Side-chain requirements of a minibinder against a DUF1284 protein

An arginine projecting from a helix marked the middle of the site studied here, on a DUF1284 domain-containing protein from Lachnospiraceae. Every structure and every effect described below came from computation rather than measurement.

Target sequence: MADKFRGHHIVCTSLYEGKGYSGAFCENMTAVVERLRKDPDEELLLVAEPDMICANCPNRTETNECVHNHNRVVNKDRRVIEFFGLEENRVYTYREMCRHARAAMNMDFFMENCGKCDWRKQGLCKYEDLLAQLDRCIEKE

Starting binder sequence: NNYSKEERIDIFWREIREVAKELGYSPKEAIKKIDKNYARLRILMRAFRNGEISEDELRRILREILKQ

Here is the predicted structure of the unmutated complex.
């Protein structure tokens, strides 16, 4: 069964450079990112709900919902999924999702979506770094 | 041409979008065409990245590929 992977995490995992949050969340994020970058042909179920990265997030409720504005995060997932030409509740490889992101990505979309990620407040987000990481994932042999 | 390999990759993706628009594809239609033809597009991208073809030749070949 393919692990769940939510739409806006396509961008977050591509921008992740090993810092941004502390404790168990950062360890989980690092482990997921390293796994997907090592084998981008891993299949994932694309969703608009909490996923494997959310599993150790301190903001997750007992009912597996984000304690932050739940609808805002779900709407972000759906906006990303739609913009990248993907379909919710479909299985894709991580490589395929990155290719869709690279084909669609532009500065306007980047600027609209990068200002709302909490870990980005620590200065870890760069448009050029995003494009380079997407390219590395797409071209990985 | 003074472009780095990274800059040539960015030009490649820009030219795909421009050619797809020229051919009348919506953004979603363009993504589907890219998926359908990705094997050929990957070869073309590597050739352009390495400086083996010009921007004009890139656009010409992109038009042929994206019509498929």
């Amino acid at each position: 069964m393919a692990d769940k992977f939510r739409g806006h995490h396509i961008v977050c995992t591509s921008l992740y450079e090993g810092k941004g949050y502390s404790g168990a969340f950062c360890e989980n994020m690092t482990a997921v990112v390293e796994r997907l970058r090592k084998d981008p042909d891993e299949e994932l179920l694309l969703v608009a709900e909490p996923d494997m990265i959310c599993a150790n997030c301190p903001n997750r409720t007992e009912t597996n919902e984000c304690v932050h504005n739940h609808n805002r995060v779900v709407n972000k997932d759906r906006r990303v999924i739609e913009f990248f030409g993907l379909e919710e509740n479909r299985v894709y490889t991580y490589r395929e999702m990155c290719r869709h992101a690279r084909a669609a990505m532009n500065m306007d979309f980047f600027m609209e979506n990068c200002g709302k990620c909490d870990w980005r407040k620590q200065g870890l987000c760069k448009y050029e770094d995003l494009l380079a990481q997407l390219d590395r994932c797409i071209e990985k042999e | 041409n003074n472009y780095s390999k990274e800059e040539r990759i960015d030009i490649f993706w820009r030219e795909i979008r421009e050619v797809a628009k020229e051919l009348g594809y919506s953004p979603k239609e363009a993504i589907k065409k890219i998926d359908k033809n990705y094997a050929r597009l990957r070869i073309l991208m590597r050739a352009f990245r390495n400086g083996e073809i010009s921007e004009d030749e890139l656009r010409r070949i992109l038009r042929e590929i994206l019509k498929q």

That arginine, target R102, faced helix 1 of the 68-residue binder, where W13 lay against it and A103. Binder helix 2 met target E82, R99, H100 and E139. Mutations always refer to the binder, and residues numbered above 68 belong to the target. Each variant was made from the best design so far, termed the parent sequence.

The first variant combined I9→F, Y38→R and R46→F. I9 had rested on target D135, Y38 had lain against R99 and hydrogen-bonded to E139, and R46 had formed salt bridges with E139 and E141. The predicted hold on the target became far looser. No reliable binding mode emerged, perhaps because both polar links to E139 were removed.

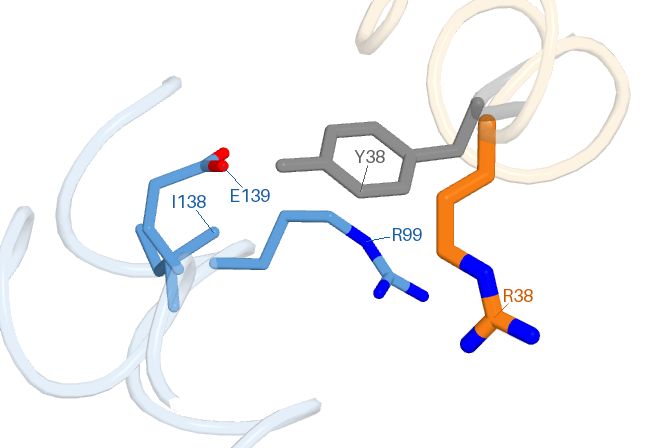
Y38→R overlaid on the parent pose near R99, I138 and E139, with the old side chain gray, the new one orange and target residues blue. Here and below, any dashes link polar atoms that lie close in one sampled model; the text goes by what most predictions agree on, which may be fewer bonds.

D10→E, D35→N and R46→H were introduced together. D10 had paired with target R102 while lying near the like-charged D135; D35 had paired with R99 and both contacted and hydrogen-bonded to H100; R46 had bridged to E139 and E141. This binder was expected to attach much less firmly. Its placement was uncertain, and neutralizing D35 and R46 may have cost salt bridges.

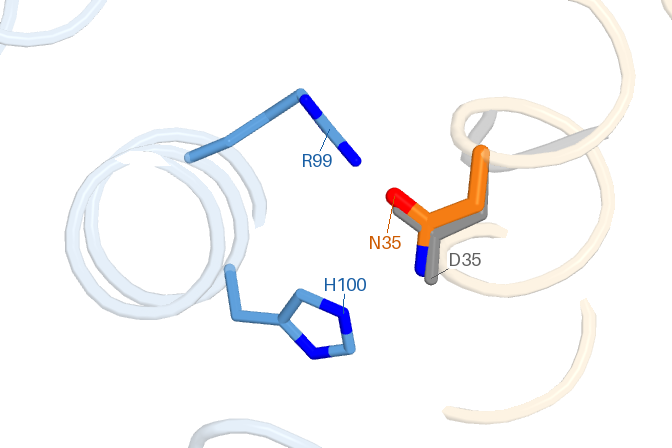
D35→N overlaid on the parent pose beside target R99 and H100.

I31→E, I34→V and R46→P all fell in helix 2, where I31 had leaned on target H100, I34 had grazed A103 and R46 had held its two glutamates. They shifted predicted binding very unfavorably, leaving no dependable arrangement. A helix-disrupting proline and a charge at a nonpolar contact were both plausible causes.

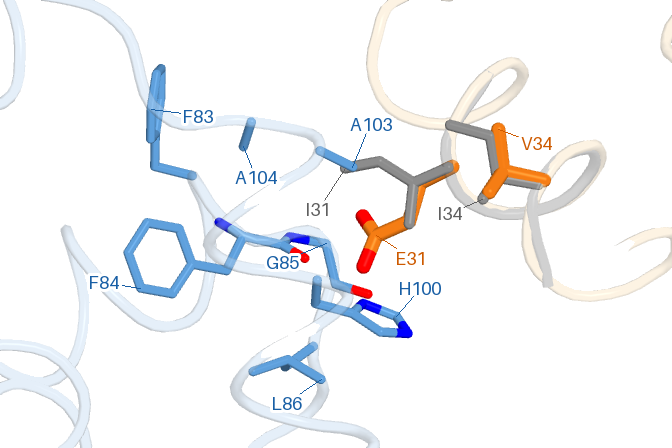
I31→E and I34→V overlaid on the parent pose near target F83, F84, H100 and A103.

Another variant carried R17→M, I31→K and R42→A. R17 had sat near the like-charged target R102, I31 against H100, and R42 just within reach of I138, E139 and K140. The set greatly weakened the modeled interaction. With no trustworthy complex to inspect, the cause remained open, although I31 had again become charged.

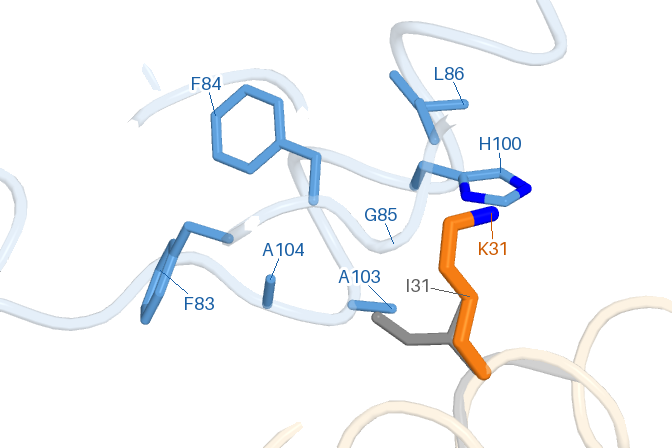
I31→K overlaid on the parent pose near target F83, F84, H100 and A103.

I9→V, Y38→E and R40→E altered, respectively, the contact with target D135, the contacts with R99 and E139, and a position with no persistent partner. The variant was predicted to associate less readily than the parent sequence. Its position was poorly defined; the added negative charge may have suited the acidic end of the site badly.

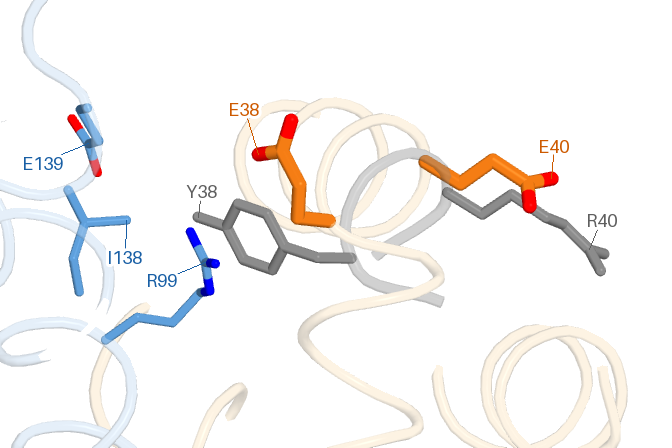
Y38→E and R40→E with target R99, I138 and E139.

I9→V, R17→P and I31→V changed the residues next to target D135, R102 and H100, respectively. Modeling suggested that the binder lost much of its affinity. No convincing complex formed, possibly because proline distorted helix 1, though the two shortened side chains could also have contributed.

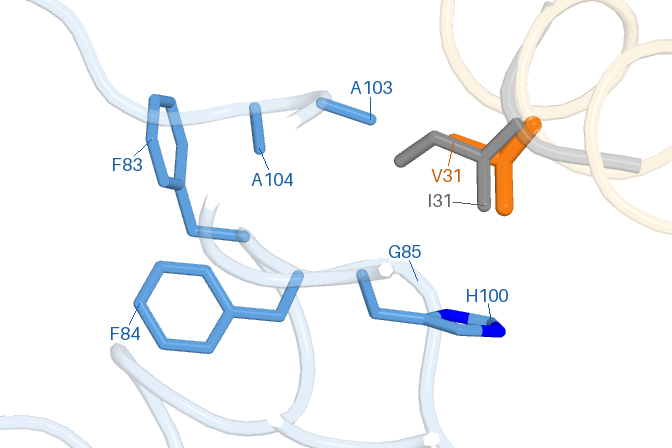
I31→V overlaid on the parent pose near target F83, F84, H100 and A103.

In the variant with D10→T, D35→N and M45→F, the replaced residues had paired with target R102, engaged R99 and H100, and rested on E139, respectively. Its computed grip was far looser, and its orientation unresolved. D35→N had now appeared in two poorly predicted variants, but never alone.

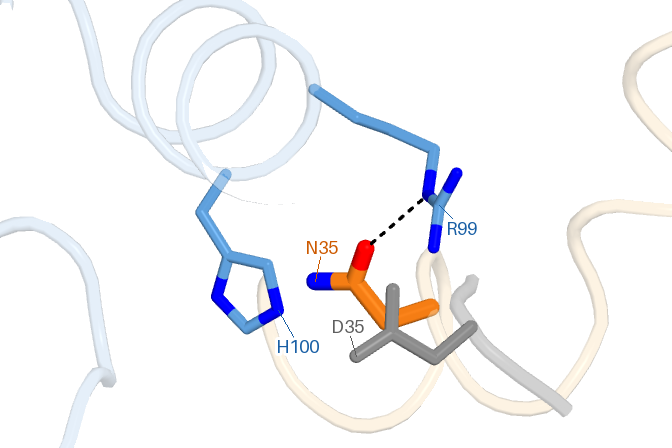
D35→N beside target R99 and H100.

I61→R lay in helix 3, where the isoleucine had made no lasting contact with the target. Carrying it, the binder was predicted to attach more firmly. The arginine found no steady partner either, so the contacts did not explain the gain. This variant became the parent sequence.

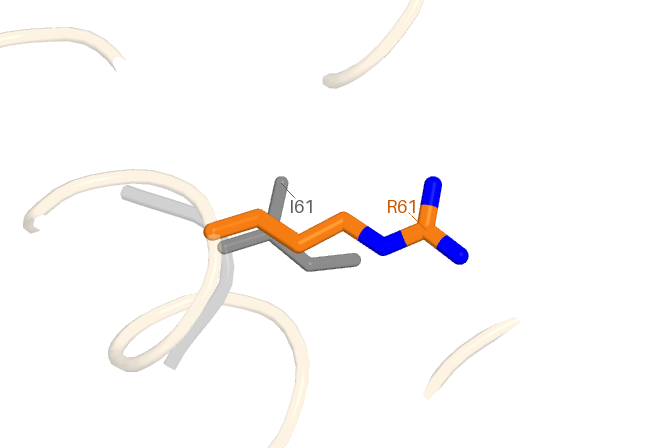
I61→R, with no target residue near enough to be drawn.

D10→N removed the charge that had paired with target R102 while lying close to D135. It shifted predicted binding favorably. N10 hydrogen-bonded to R102, and the neutral amide probably kept a polar link to the arginine while relieving repulsion from D135. A salt bridge can be worth surrendering when a like charge sits beside it. The mutation was carried forward.

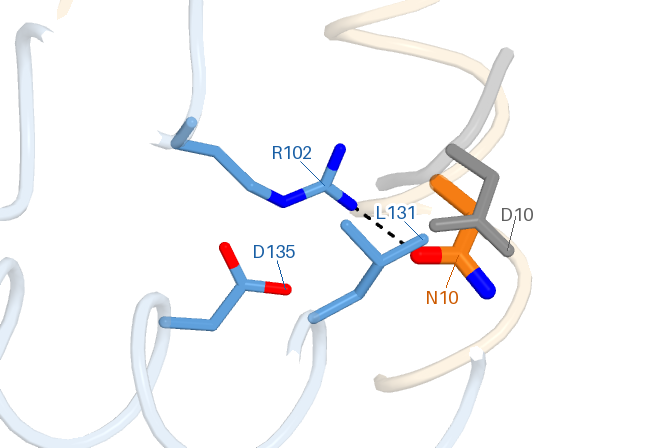
D10→N with target R102, L131 and D135.

E6→W replaced a helix 1 glutamate that had only brushed target A132. It sharply weakened the computed interaction. The binder had no well-defined placement, suggesting that a bulky indole was poorly accommodated at this largely polar edge.

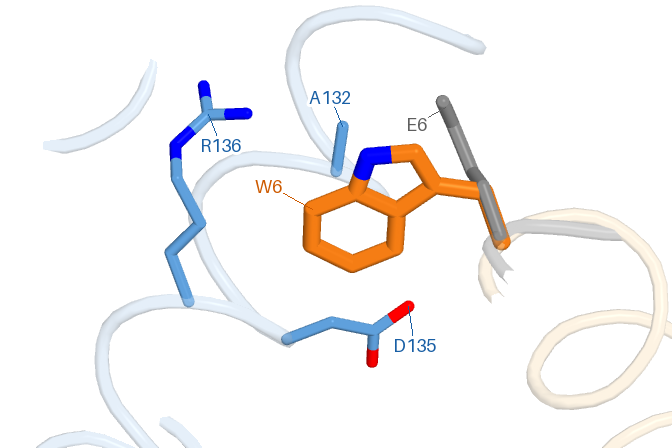
E6→W with target A132, D135 and R136.

R17→F removed the positive charge that had stood near target R102. The variant was expected to associate far less readily, and yielded no reliable complex. Relief of repulsion should have helped, so the contacts offered no explanation; the arginine may have had a role that an aromatic ring could not fill.

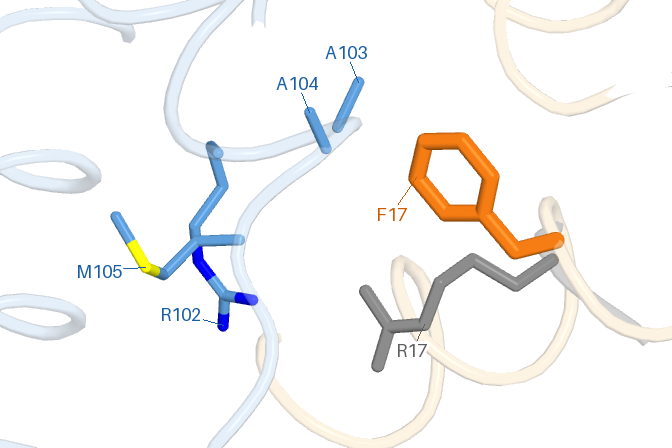
R17→F overlaid on the parent pose near target R102, A103, A104 and M105.

N10→L, I31→Q and D35→P replaced the hydrogen-bond partner of target R102 and the two residues engaging H100, of which D35 also paired with R99. Modeling suggested a large loss of affinity. No settled binding mode remained, consistent with the removal of several polar contacts and a proline within helix 2.

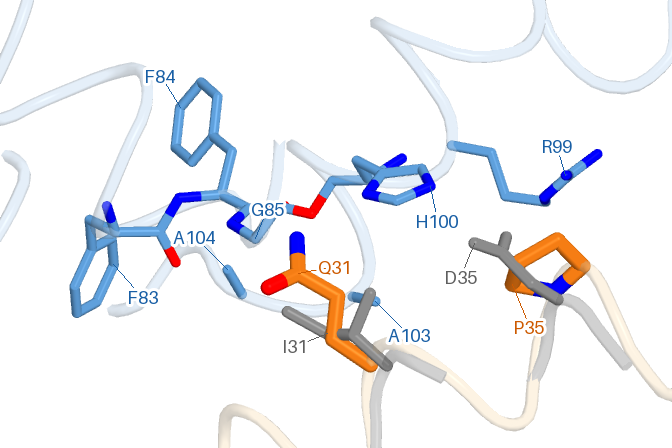
I31→Q and D35→P overlaid on the parent pose near target F84, R99 and H100.

Y38→E was then made alone, replacing the ring that lay on target R99 and hydrogen-bonded to E139. It left the predicted hold about as it was. E38 still lay against R99, and although the hydrogen bond disappeared, binder R49 gained a salt bridge with E139 that may have compensated. The parent sequence kept its tyrosine.

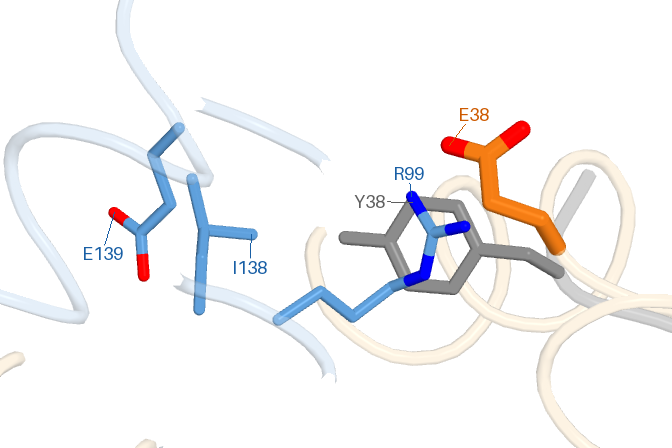
Y38→E with target R99, I138 and E139.

E6→Q, M45→R and F48→Y came together. E6 had scarcely reached target A132, M45 had rested on E139, and F48 had lacked a regular partner. This binder was expected to attach more firmly. Q6 settled against A132 and hydrogen-bonded to D135, R45 added a salt bridge to its contact with E139, and Y48 remained unengaged. Elsewhere, I9 reached E139, W13 hydrogen-bonded to D135 and R49 paired with E139, while Y38 and R46 lost their bonds to that glutamate. Removing an acid and adding a base probably suited this acidic patch, but no single mutation could be credited. All three entered the parent sequence.

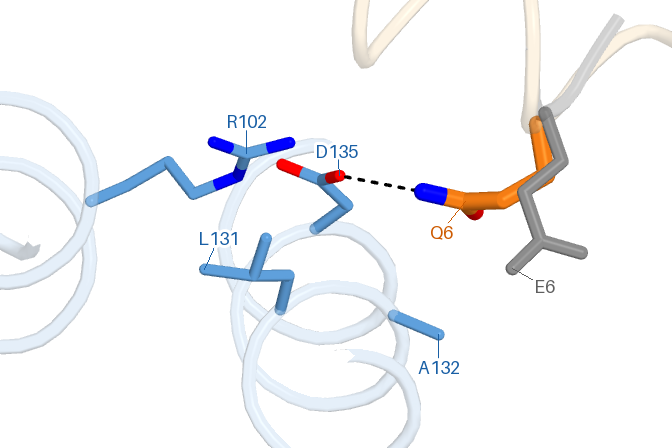
E6→Q with target R102, L131, A132 and D135.

F12→Y added a hydroxyl to a helix 1 ring that had no consistent target contact. It left predicted binding roughly where it was. Y12 likewise stayed clear of the target, presumably the reason it mattered little, and it was not retained.

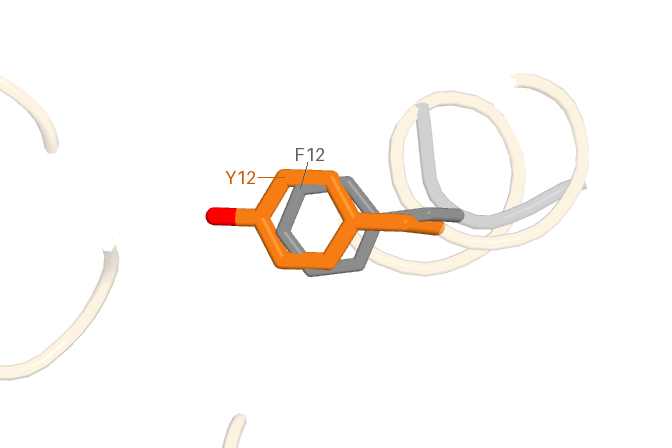
F12→Y, with no target residue near enough to be drawn.

Y38→R, now on its own, replaced a tyrosine whose remaining contact was with target R99. It greatly weakened the modeled interaction, and no credible complex was obtained. Since glutamate had been tolerated here, repulsion from R99 was a likelier cause than loss of the ring. It may also have burdened the first variant.

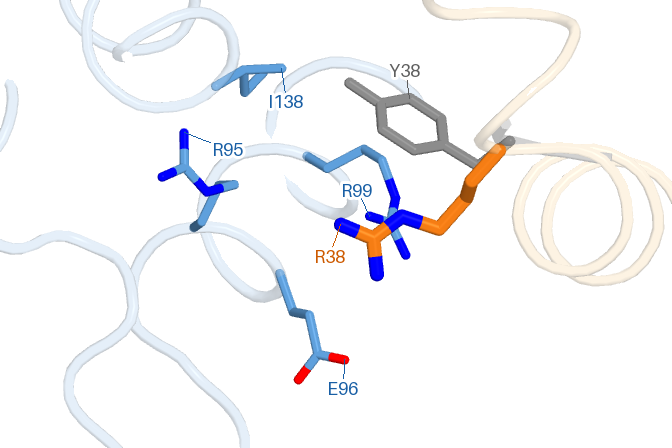
Y38→R overlaid on the parent pose near target R95, E96, R99 and I138.

I9→V alone shortened the side chain resting on target D135 and E139. Modeling suggested that the binder essentially retained its affinity. V9 kept only the D135 contact, implying that the reach to E139 contributed little. The parent sequence was unchanged.

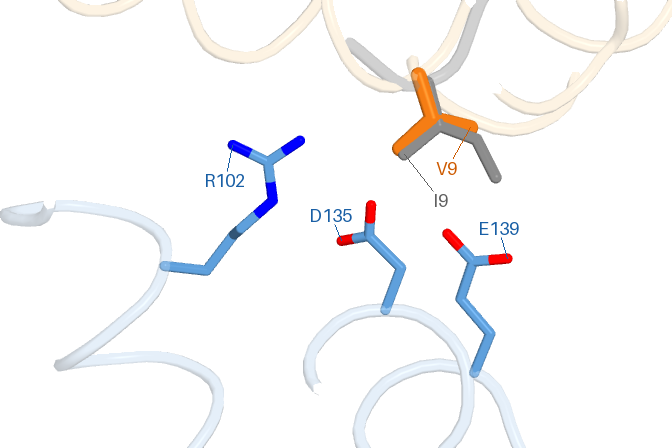
I9→V with target R102, D135 and E139.

The best design overall therefore carried E6→Q, D10→N, M45→R, F48→Y and I61→R. It was predicted to bind far better than the starting sequence, through a confidently modeled interface.

Final binder sequence: NNYSKQERINIFWREIREVAKELGYSPKEAIKKIDKNYARLRILRRAYRNGEISEDELRRRLREILKQ

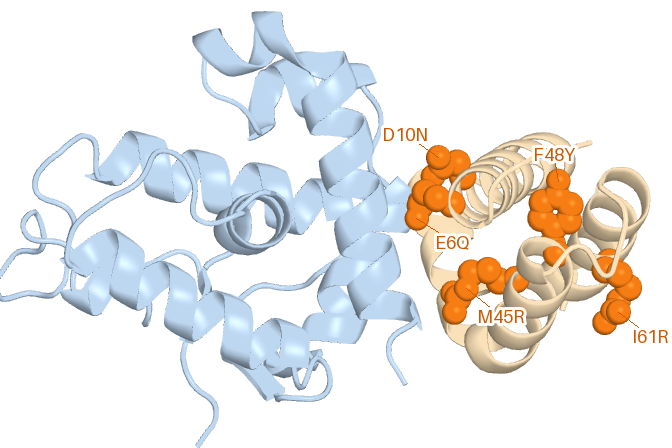
The final complex, with the target pale blue, the binder pale orange and the side chains differing from the start as orange spheres.

Taken together, the predictions favored a binder matched to a site that was basic around target R99 and R102 and acidic around D135 and E139. On helix 1, they favored a neutral amide at position 10, between R102 and D135, and an aliphatic residue at position 9. Glutamine at position 6 and arginine at 45 were favored as part of a group, with R45 and R49 both pairing with E139. Arginine at 61 helped for reasons the contacts did not reveal.

The best design also kept W13 on target R102, A103 and D135, K28 paired with E82, I31 against H100, and D35 engaging R99 and H100. W13 and K28 were never varied, and I31 and D35 only alongside other mutations, so their individual importance remained inferred. Position 38 accepted tyrosine or glutamate against R99. The predictions argued against arginine at 38, tryptophan at 6 and phenylalanine at 17 and, less directly, against charge at 31 or proline within either contacting helix.